Side-chain swaps in a nanobody against a RelE/ParE family toxin

The target is a type II toxin-antitoxin system RelE/ParE family toxin from Bacteroidota.

Target sequence: MAYKVVITDSAERELKRLPAKMQDRIFEKIENLAEEPKPPGHKKLKNYTLRGIDADDYFRIRVGDYRVIYSIENEQITIFILKIAHRKDVY

Starting nanobody, numbered sequentially along the chain: QVQLVESGGGLVQPGGSLRLSCAASGFMFRFYSMNWVRQPPGKGLEWVSDINNQGSSTTYADSVEGRFTIIRDNDKKMVYLQMTSLKTEDTAVYYCARGYPVSEFPGSLYGLEYEGQGTQVTVSS

Predicted structure:
């Protein structure tokens, strides 16, 4: 069963600022998360928090030099895309 | 802010054709599935059709399959509903709606966003 994907307003603004080719690459990886929320290369983040967000666990995938931070809400069968940033700006 | 503006409705006889249009703005249109939903007189909303973000996959309610075609143009940020072989049962206000970035959940009203006024389609002798 595929997960629903919700991209937060802040993550969408971050995505909008990227070149169109990178936007397309990141979106393709986000689509793949709907079918496989913990794909090869994912990482569960330790001691990670985002202001204003109350998720149990945070995960990330890599797309080139960028990272996509997300949460998995199994009760809602939903993935929330929370942050999209260059690797140096994530942690 | 998401904005959706429907047009193209009107009065048509049974067996006739109409093409509805939806102009979208305020979001990254090419990443979202898009839907048509309708509200017949005195009834609740019912789902009509879905098209995925790239336009490569479409789905239809059983009641309209074979008669309606959903189309999108990502360059113009437009969604269309080509309706043929119209029946009196198709009389409704039609709304376009933004779905999820992934179009894996066709046939559901849950999570759809519709902000437009809709466009009235009346099929009558």
């Amino acid at each position: 069963m595929a997960y629903k994907v919700v991209i937060t307003d802040s993550a969408e603004r971050e995505l909008k600022r990227l070149p169109a080719k990178m936007q397309d690459r990141i979106f393709e990886k986000i689509e793949n998360l709907a079918e496989e929320p913990k794909p090869p290369g994912h990482k569960k983040l330790k001691n990670y928090t985002l202001r204003g967000i109350d998720a149990d666990d945070y995960f990330r995938i890599r797309v080139g030099d960028y990272r996509v931070i997300y949460s998995i809400e199994n009760e809602q069968i939903t993935i929330f895309i929370l942050k999209i940033a260059h690797r140096k700006d994530v942690y | 802010q998401v904005q959706l503006v429907e047009s193209g409705g009107g009065l048509v006889q049974p067996g006739g054709s109409l093409r509805l249009s939806c102009a979208a703005s305020g979001f990254m249109f090419r990443f979202y599935s898009m839907n048509w939903v309708r509200q017949p007189p005195g009834k609740g909303l019912e789902w009509v059709s879905d098209i995925n973000n790239q336009g490569s996959s479409t789905t239809y309610a059983d009641s309209v399959e074979g008669r309606f075609t959903i189309i999108r143009d990502n360059d113009k940020k437009m969604v269309y509903l080509q309706m043929t072989s119209l029946k009196t049962e198709d009389t409704a206000v039609y709304y376009c709606a933004r779905g999820y970035p992934v179009s894996e959940f066709p046939g559901s009203l849950y999570g759809l966003e519709y902000e437009g006024q809709g466009t009235q389609v009346t099929v009558s002798s």

All structures and binding outcomes here are computed rather than measured.

Round 1 makes two swaps in the binder, Phe31Trp and Phe105Pro. Phe31 rests against the target's Leu15, Gln23 and Phe27, and Phe105 against its Lys4. In this variant, binding is predicted to be far weaker than in the starting design, which stays. No reliable bound structure emerges. Tryptophan may crowd its site, or proline may bend its loop, but their effects cannot be separated.

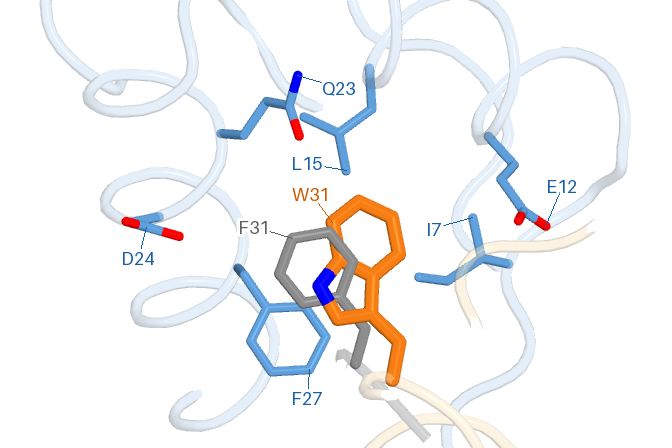
Phe31Trp near target Leu15, Gln23 and Phe27, with the old side chain gray, the new one orange and target residues blue. Only one of the repeated predictions is pictured each time, with dashes for its possible hydrogen bonds; the text follows the consensus of the predictions, so the two can differ.

Round 2 pairs Arg30His with Phe105Gln. Arg30 hydrogen-bonds to target Gln23 and forms a salt bridge with Asp24, while Phe105 leans on target Lys4. The pair probably impairs binding severely, according to the prediction, and is dropped. The variant cannot be placed with confidence. Histidine is shorter than arginine and mostly uncharged, so losing the salt bridge is one plausible cause.

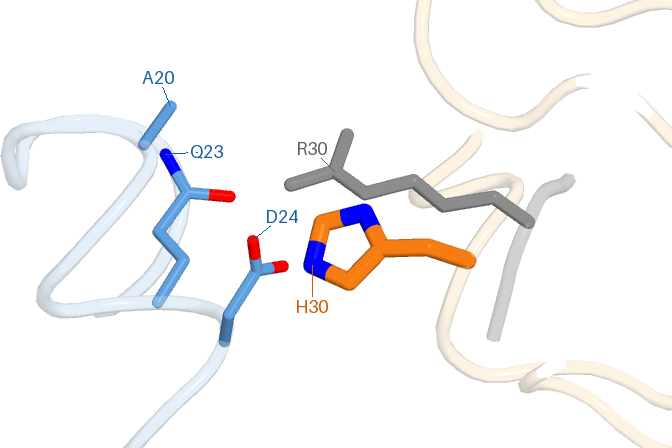
Arg30His beside target Ala20, Gln23 and Asp24.

Round 3 tries Met28Ile. The methionine lies against Glu12 and Lys16 on a target helix, and its backbone hydrogen-bonds to Glu12. Predicted affinity rises sharply, making this the best design so far. Isoleucine keeps the backbone bond and the Lys16 contact, and now meets target Leu15. Its branched, less flexible side chain probably fits this hydrophobic spot more snugly.

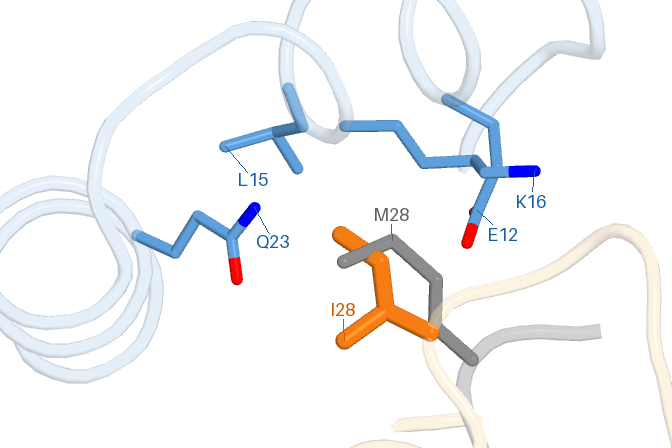
Met28Ile among target Glu12, Leu15 and Lys16.

Round 4 combines Phe27Asn and Val102Phe. The binder's Phe27 only grazes target Glu12 and Lys16, while Val102 sits against the target's Val5, Phe27 and Glu31. When both swaps are applied, binding is expected to weaken greatly, so the pair is set aside. There is no dependable structure to explain why. A residue with little target contact, like binder Phe27, may still support its own loop, so the larger side chain at 102 need not be the cause.

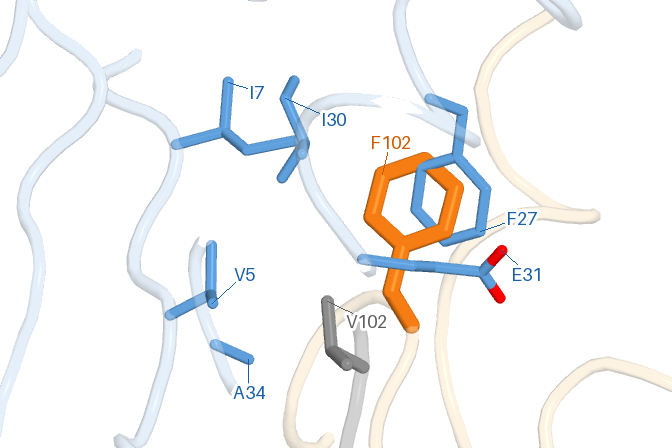
Val102Phe, laid onto the earlier design's pose, near target Val5, Phe27, Glu31 and Ala34.

Round 5 tests Tyr32Lys. The tyrosine both touches target Glu12 and hydrogen-bonds to it. The computed binding outlook is strongly negative, and tyrosine stays. The model finds no convincing way to seat the variant. Lysine might seem a natural partner for glutamate, but a flexible charged chain apparently cannot replace a rigid ring that holds its hydroxyl in position.

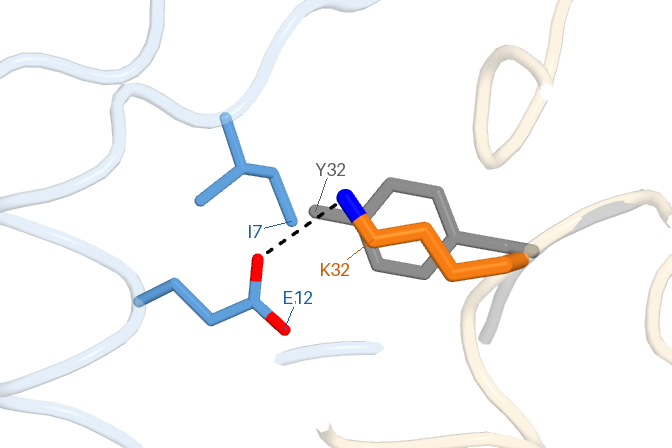
Tyr32Lys beside target Ile7 and Glu12.

Round 6 makes Arg30Lys and Phe31Val. Arg30 bonds with target Gln23 and Asp24, and Phe31 lies against target Gln23 and Phe27. In this variant, modelled binding is much weaker than in the best design so far, and neither swap is kept. The bound arrangement is uncertain. Lysine preserves the charge but lacks arginine's broad hydrogen-bonding tip, and valine covers less surface than phenylalanine. Either loss could matter.

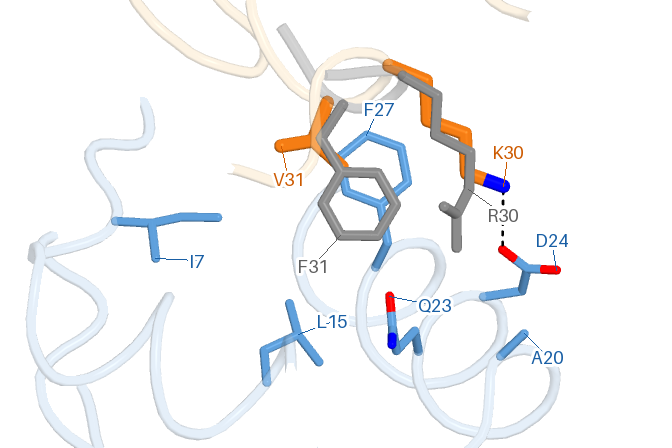
Phe31Val and Arg30Lys near target Leu15, Gln23, Asp24 and Phe27.

Round 7 brings Phe31Arg and Tyr100Phe. Phe31 touches Gln23 and Phe27 on a target helix, while Tyr100 covers Lys4 and Val6 on a target strand. Together the swaps are predicted to impair binding badly, and they are discarded. No trustworthy contacts are available. A charge in the largely nonpolar site of residue 31 could be costly, though the missing hydroxyl at 100 may contribute.

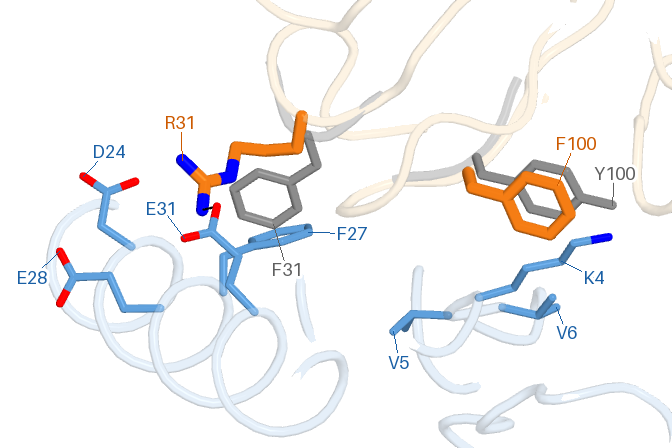
Phe31Arg and Tyr100Phe with target Lys4, Val6, Asp24 and Phe27.

Round 8 combines Phe31Tyr, Tyr100Gln and Ser103Tyr. Phe31 and Tyr100 make the contacts just described, and Ser103 brushes target Ala2 and Tyr3. Computed affinity falls steeply, so all three are left behind. Again the binder has no clear placement. Tyrosine adds only a hydroxyl at 31, but with a ring also removed at 100 and another added at 103, no single swap can be blamed.

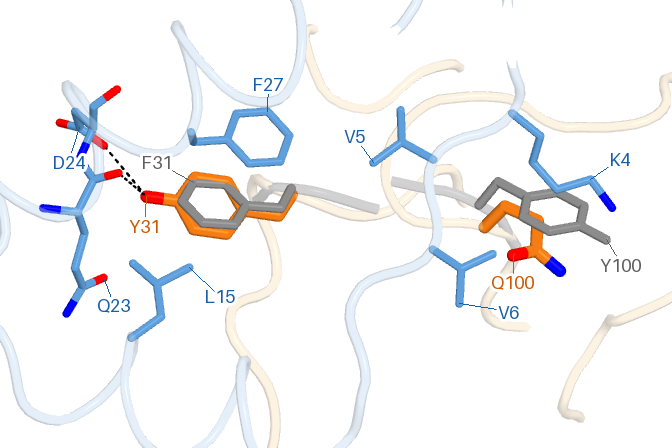
Phe31Tyr and Tyr100Gln with target Lys4, Val6, Gln23 and Phe27.

Round 9 introduces Gln54Arg and Glu104Pro, at positions with no consistent target contact in the best design so far. With both applied, binding is expected to strengthen, and both are carried forward. Arg54 forms a salt bridge with target Glu31, and Pro104 settles against target Lys4. Binder Val102 gains a backbone-to-backbone hydrogen bond with target Val5, although some packing is lost, including that of Phe105 on target Lys4. The new charge pair may help, as may a stiffer loop alongside the target strand.

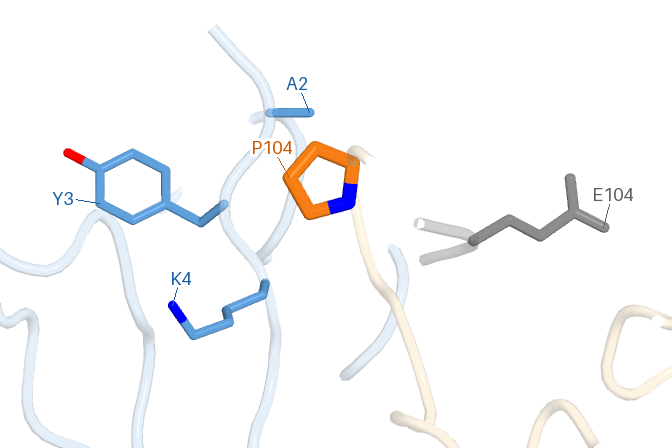
Glu104Pro near target Ala2, Tyr3 and Lys4, with the old binder laid onto the new pose.

Round 10 makes Val102Phe, Phe105Glu and Tyr110Glu. Val102 bonds to the backbone of target Val5 and touches Val5, Glu31 and Ala34. Phe105 now has no lasting contact, and Tyr110 just reaches target Lys4. The predicted outlook is positive, and this becomes the best design so far. Glu110 forms a salt bridge with target Lys4, while Phe102 keeps the backbone bond and lies against target Val5 and Ala34. The backbone of binder Gly26 also gains a hydrogen bond to target Lys16. Charge pairing and fuller packing may share the credit. Phenylalanine is evidently tolerated here, suggesting that round 4 suffered from Phe27Asn or from the different surroundings of position 102.

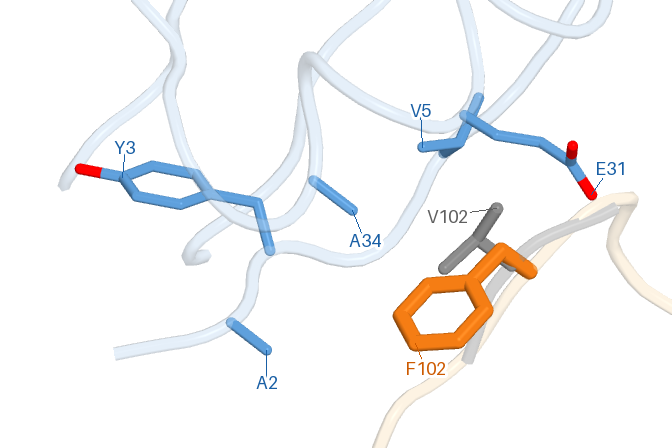
Val102Phe among target Tyr3, Val5, Glu31 and Ala34.

Round 11 tries Tyr32Ser, replacing the residue that rests on and hydrogen-bonds to target Glu12. In this variant, predicted binding is far weaker than in the best design so far, and the swap is rejected. Serine makes no stable target contact, and the hydrogen bonds from binder Gly26 to target Lys16 and binder Asn53 to target Glu31 disappear. Its hydroxyl probably falls short of Glu12. Taken with the lysine variant, this suggests that the site needs tyrosine's shape and reach as well as a hydrogen-bond donor.

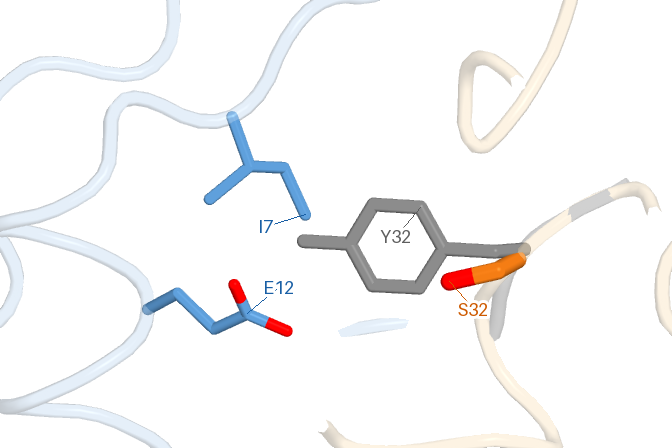
Tyr32Ser beside target Ile7 and Glu12.

Round 12 tests Ile28Asn. The isoleucine nestles among target Glu12, Leu15 and Lys16, with its backbone bonded to Glu12. The swap is predicted to harm binding greatly, so isoleucine stays. Asn28 loses those contacts and touches target Phe27 instead, while binder Arg30 loses its hydrogen bond to target Gln23. A polar amide probably cannot anchor the loop on this nonpolar patch.

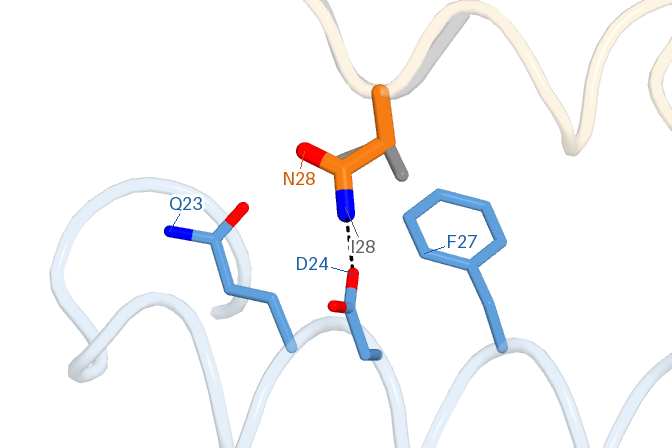
Ile28Asn near target Gln23, Asp24 and Phe27, with the old binder laid onto the new pose.

Round 13 pairs Arg30Tyr with Arg98His. Arg30 engages target Gln23 and Asp24, and Arg98 forms a salt bridge with target Glu12. Modelled affinity drops a long way, and both arginines are retained. No credible complex is obtained. Each swap takes a positive charge away from an acidic partner, which is a likely reason, although their separate costs are unknown.

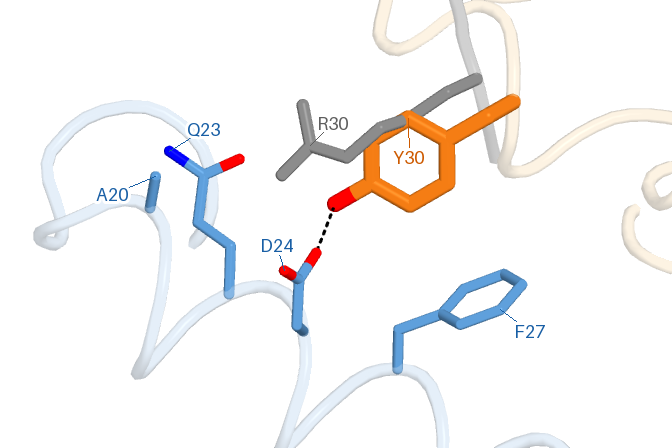
Arg30Tyr beside target Ala20, Gln23, Asp24 and Phe27.

Round 14 makes Pro101Ala and Phe102Val. Pro101 sits against target Val5, Ile7 and Phe27, and Phe102 against target Val5 and Ala34. When these swaps are applied, binding is expected to weaken, and they are not kept. Ala101 adds a backbone bond to target Val5 but loses Phe27, while Val102 preserves its position's contacts and also touches target Glu31. The extra hydrogen bond apparently does not make up for smaller hydrophobic side chains or a looser loop.

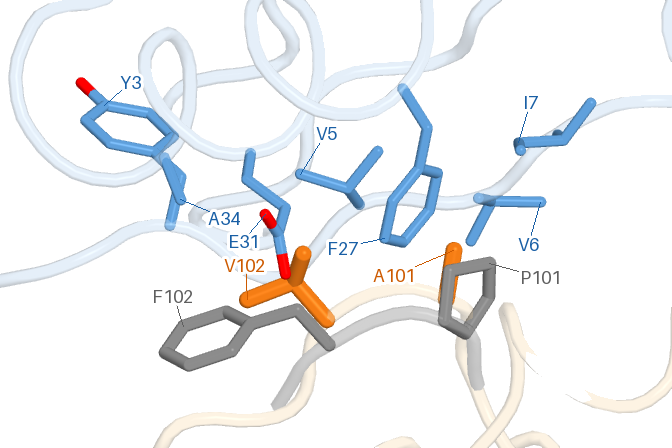
Phe102Val and Pro101Ala among target Val5, Ile7, Phe27 and Ala34.

Round 15 tries Phe102Trp, enlarging the ring that lies on target Val5 and Ala34. The computed outlook is negative, so phenylalanine remains. Tryptophan keeps those contacts and the backbone bond to Val5, and also reaches target Ala2 and Tyr3. The contacts do not explain the decline, though the larger ring may fit less comfortably.

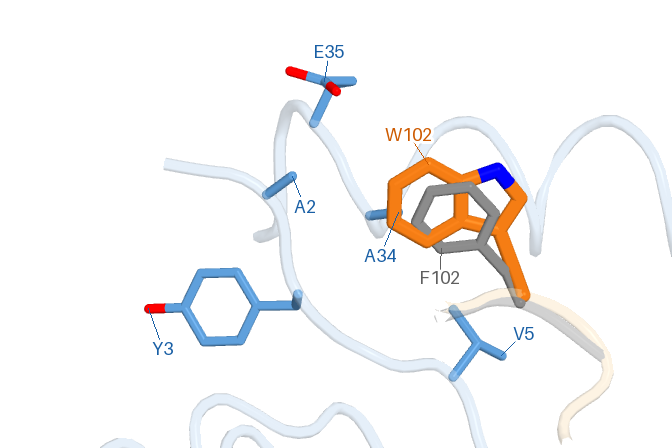
Phe102Trp near target Ala2, Tyr3, Val5 and Ala34.

Round 16 combines Tyr32Ser, Arg54Lys and Glu110Phe. Tyr32 hydrogen-bonds to target Glu12, while Arg54 and Glu110 form salt bridges with target Glu31 and Lys4, respectively. In this variant, binding is modelled as far weaker than in the best design so far, which stands. Lys54 keeps its salt bridge, but Ser32 loses hold of the target and Phe110 only skims Lys4. Tyr32Ser was very damaging alone and could account for the result, so little can be concluded about the other swaps.

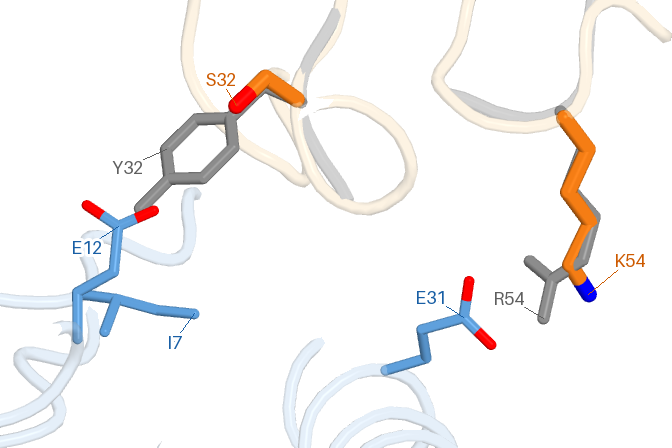
Tyr32Ser and Arg54Lys with target Ile7, Glu12 and Glu31.

Round 17 tests Pro104Trp, where the proline touches target Ala2 and Lys4. By prediction, the swap probably impairs binding, and proline is retained. Tryptophan adds contact with target Tyr3, and binder Phe102 gains packing on target Phe27 and Glu31. However, Phe102 loses its backbone bond to target Val5, and binder Asn53 its bond to target Glu31. Proline may therefore matter more for shaping the loop than for the surface it covers.

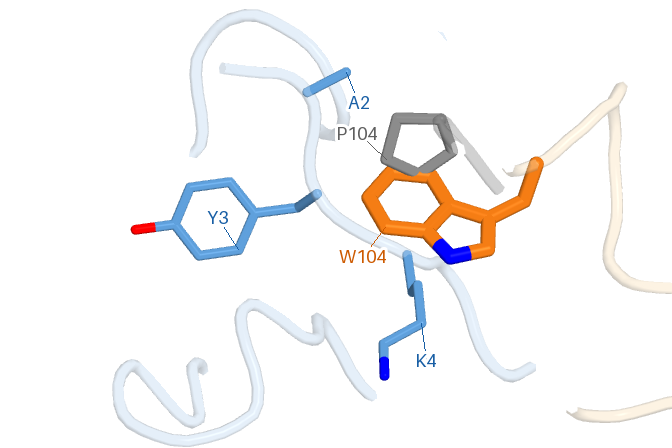
Pro104Trp beside target Ala2, Tyr3 and Lys4.

The best design overall comes from round 10 and is predicted to bind far better than the start. It carries Met28Ile, Gln54Arg, Val102Phe, Glu104Pro, Phe105Glu and Tyr110Glu.

Final sequence: QVQLVESGGGLVQPGGSLRLSCAASGFIFRFYSMNWVRQPPGKGLEWVSDINNRGSSTTYADSVEGRFTIIRDNDKKMVYLQMTSLKTEDTAVYYCARGYPFSPEPGSLEGLEYEGQGTQVTVSS

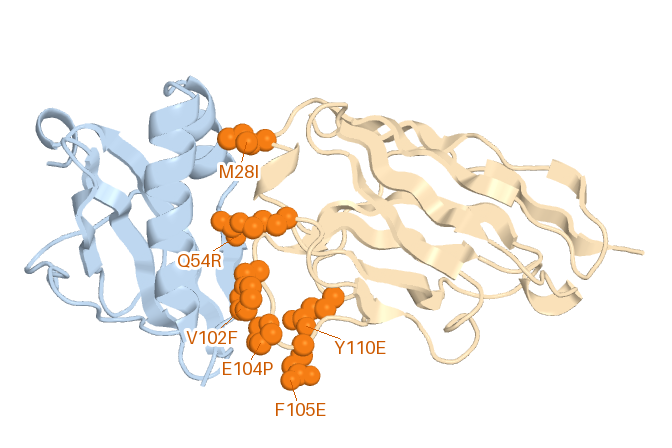
The whole final complex, with the target pale blue, the binder pale orange and side chains that differ from the start as orange spheres.

The predictions favor a binder that grips both the target's helices and its N-terminal strand. On the helices, they favor a branched hydrophobic residue, isoleucine, at binder position 28 against target Leu15, and tyrosine at 32 reaching target Glu12. Single swaps support both choices. Phe31 against target Leu15, Gln23 and Phe27, and Arg30 paired with target Asp24, also appear worth keeping, though they are only ever changed alongside other residues.

Along the strand, the favored binder lays Tyr100 over target Lys4 and Val6, Pro101 against Val5 and Ile7, and Phe102 against Val5 and Ala34, with Pro104 probably helping to hold the backbone bond to Val5. Around this packing it offers complementary charges: positive at 54 and 98 for target Glu31 and Glu12, and negative at 110 for target Lys4, although none of these pairs is tested alone. The predictions argue against asparagine at 28, serine or lysine at 32, shrinking 101 and 102 together, and tryptophan at 102 or 104, where touching more of the target comes with weaker predicted binding.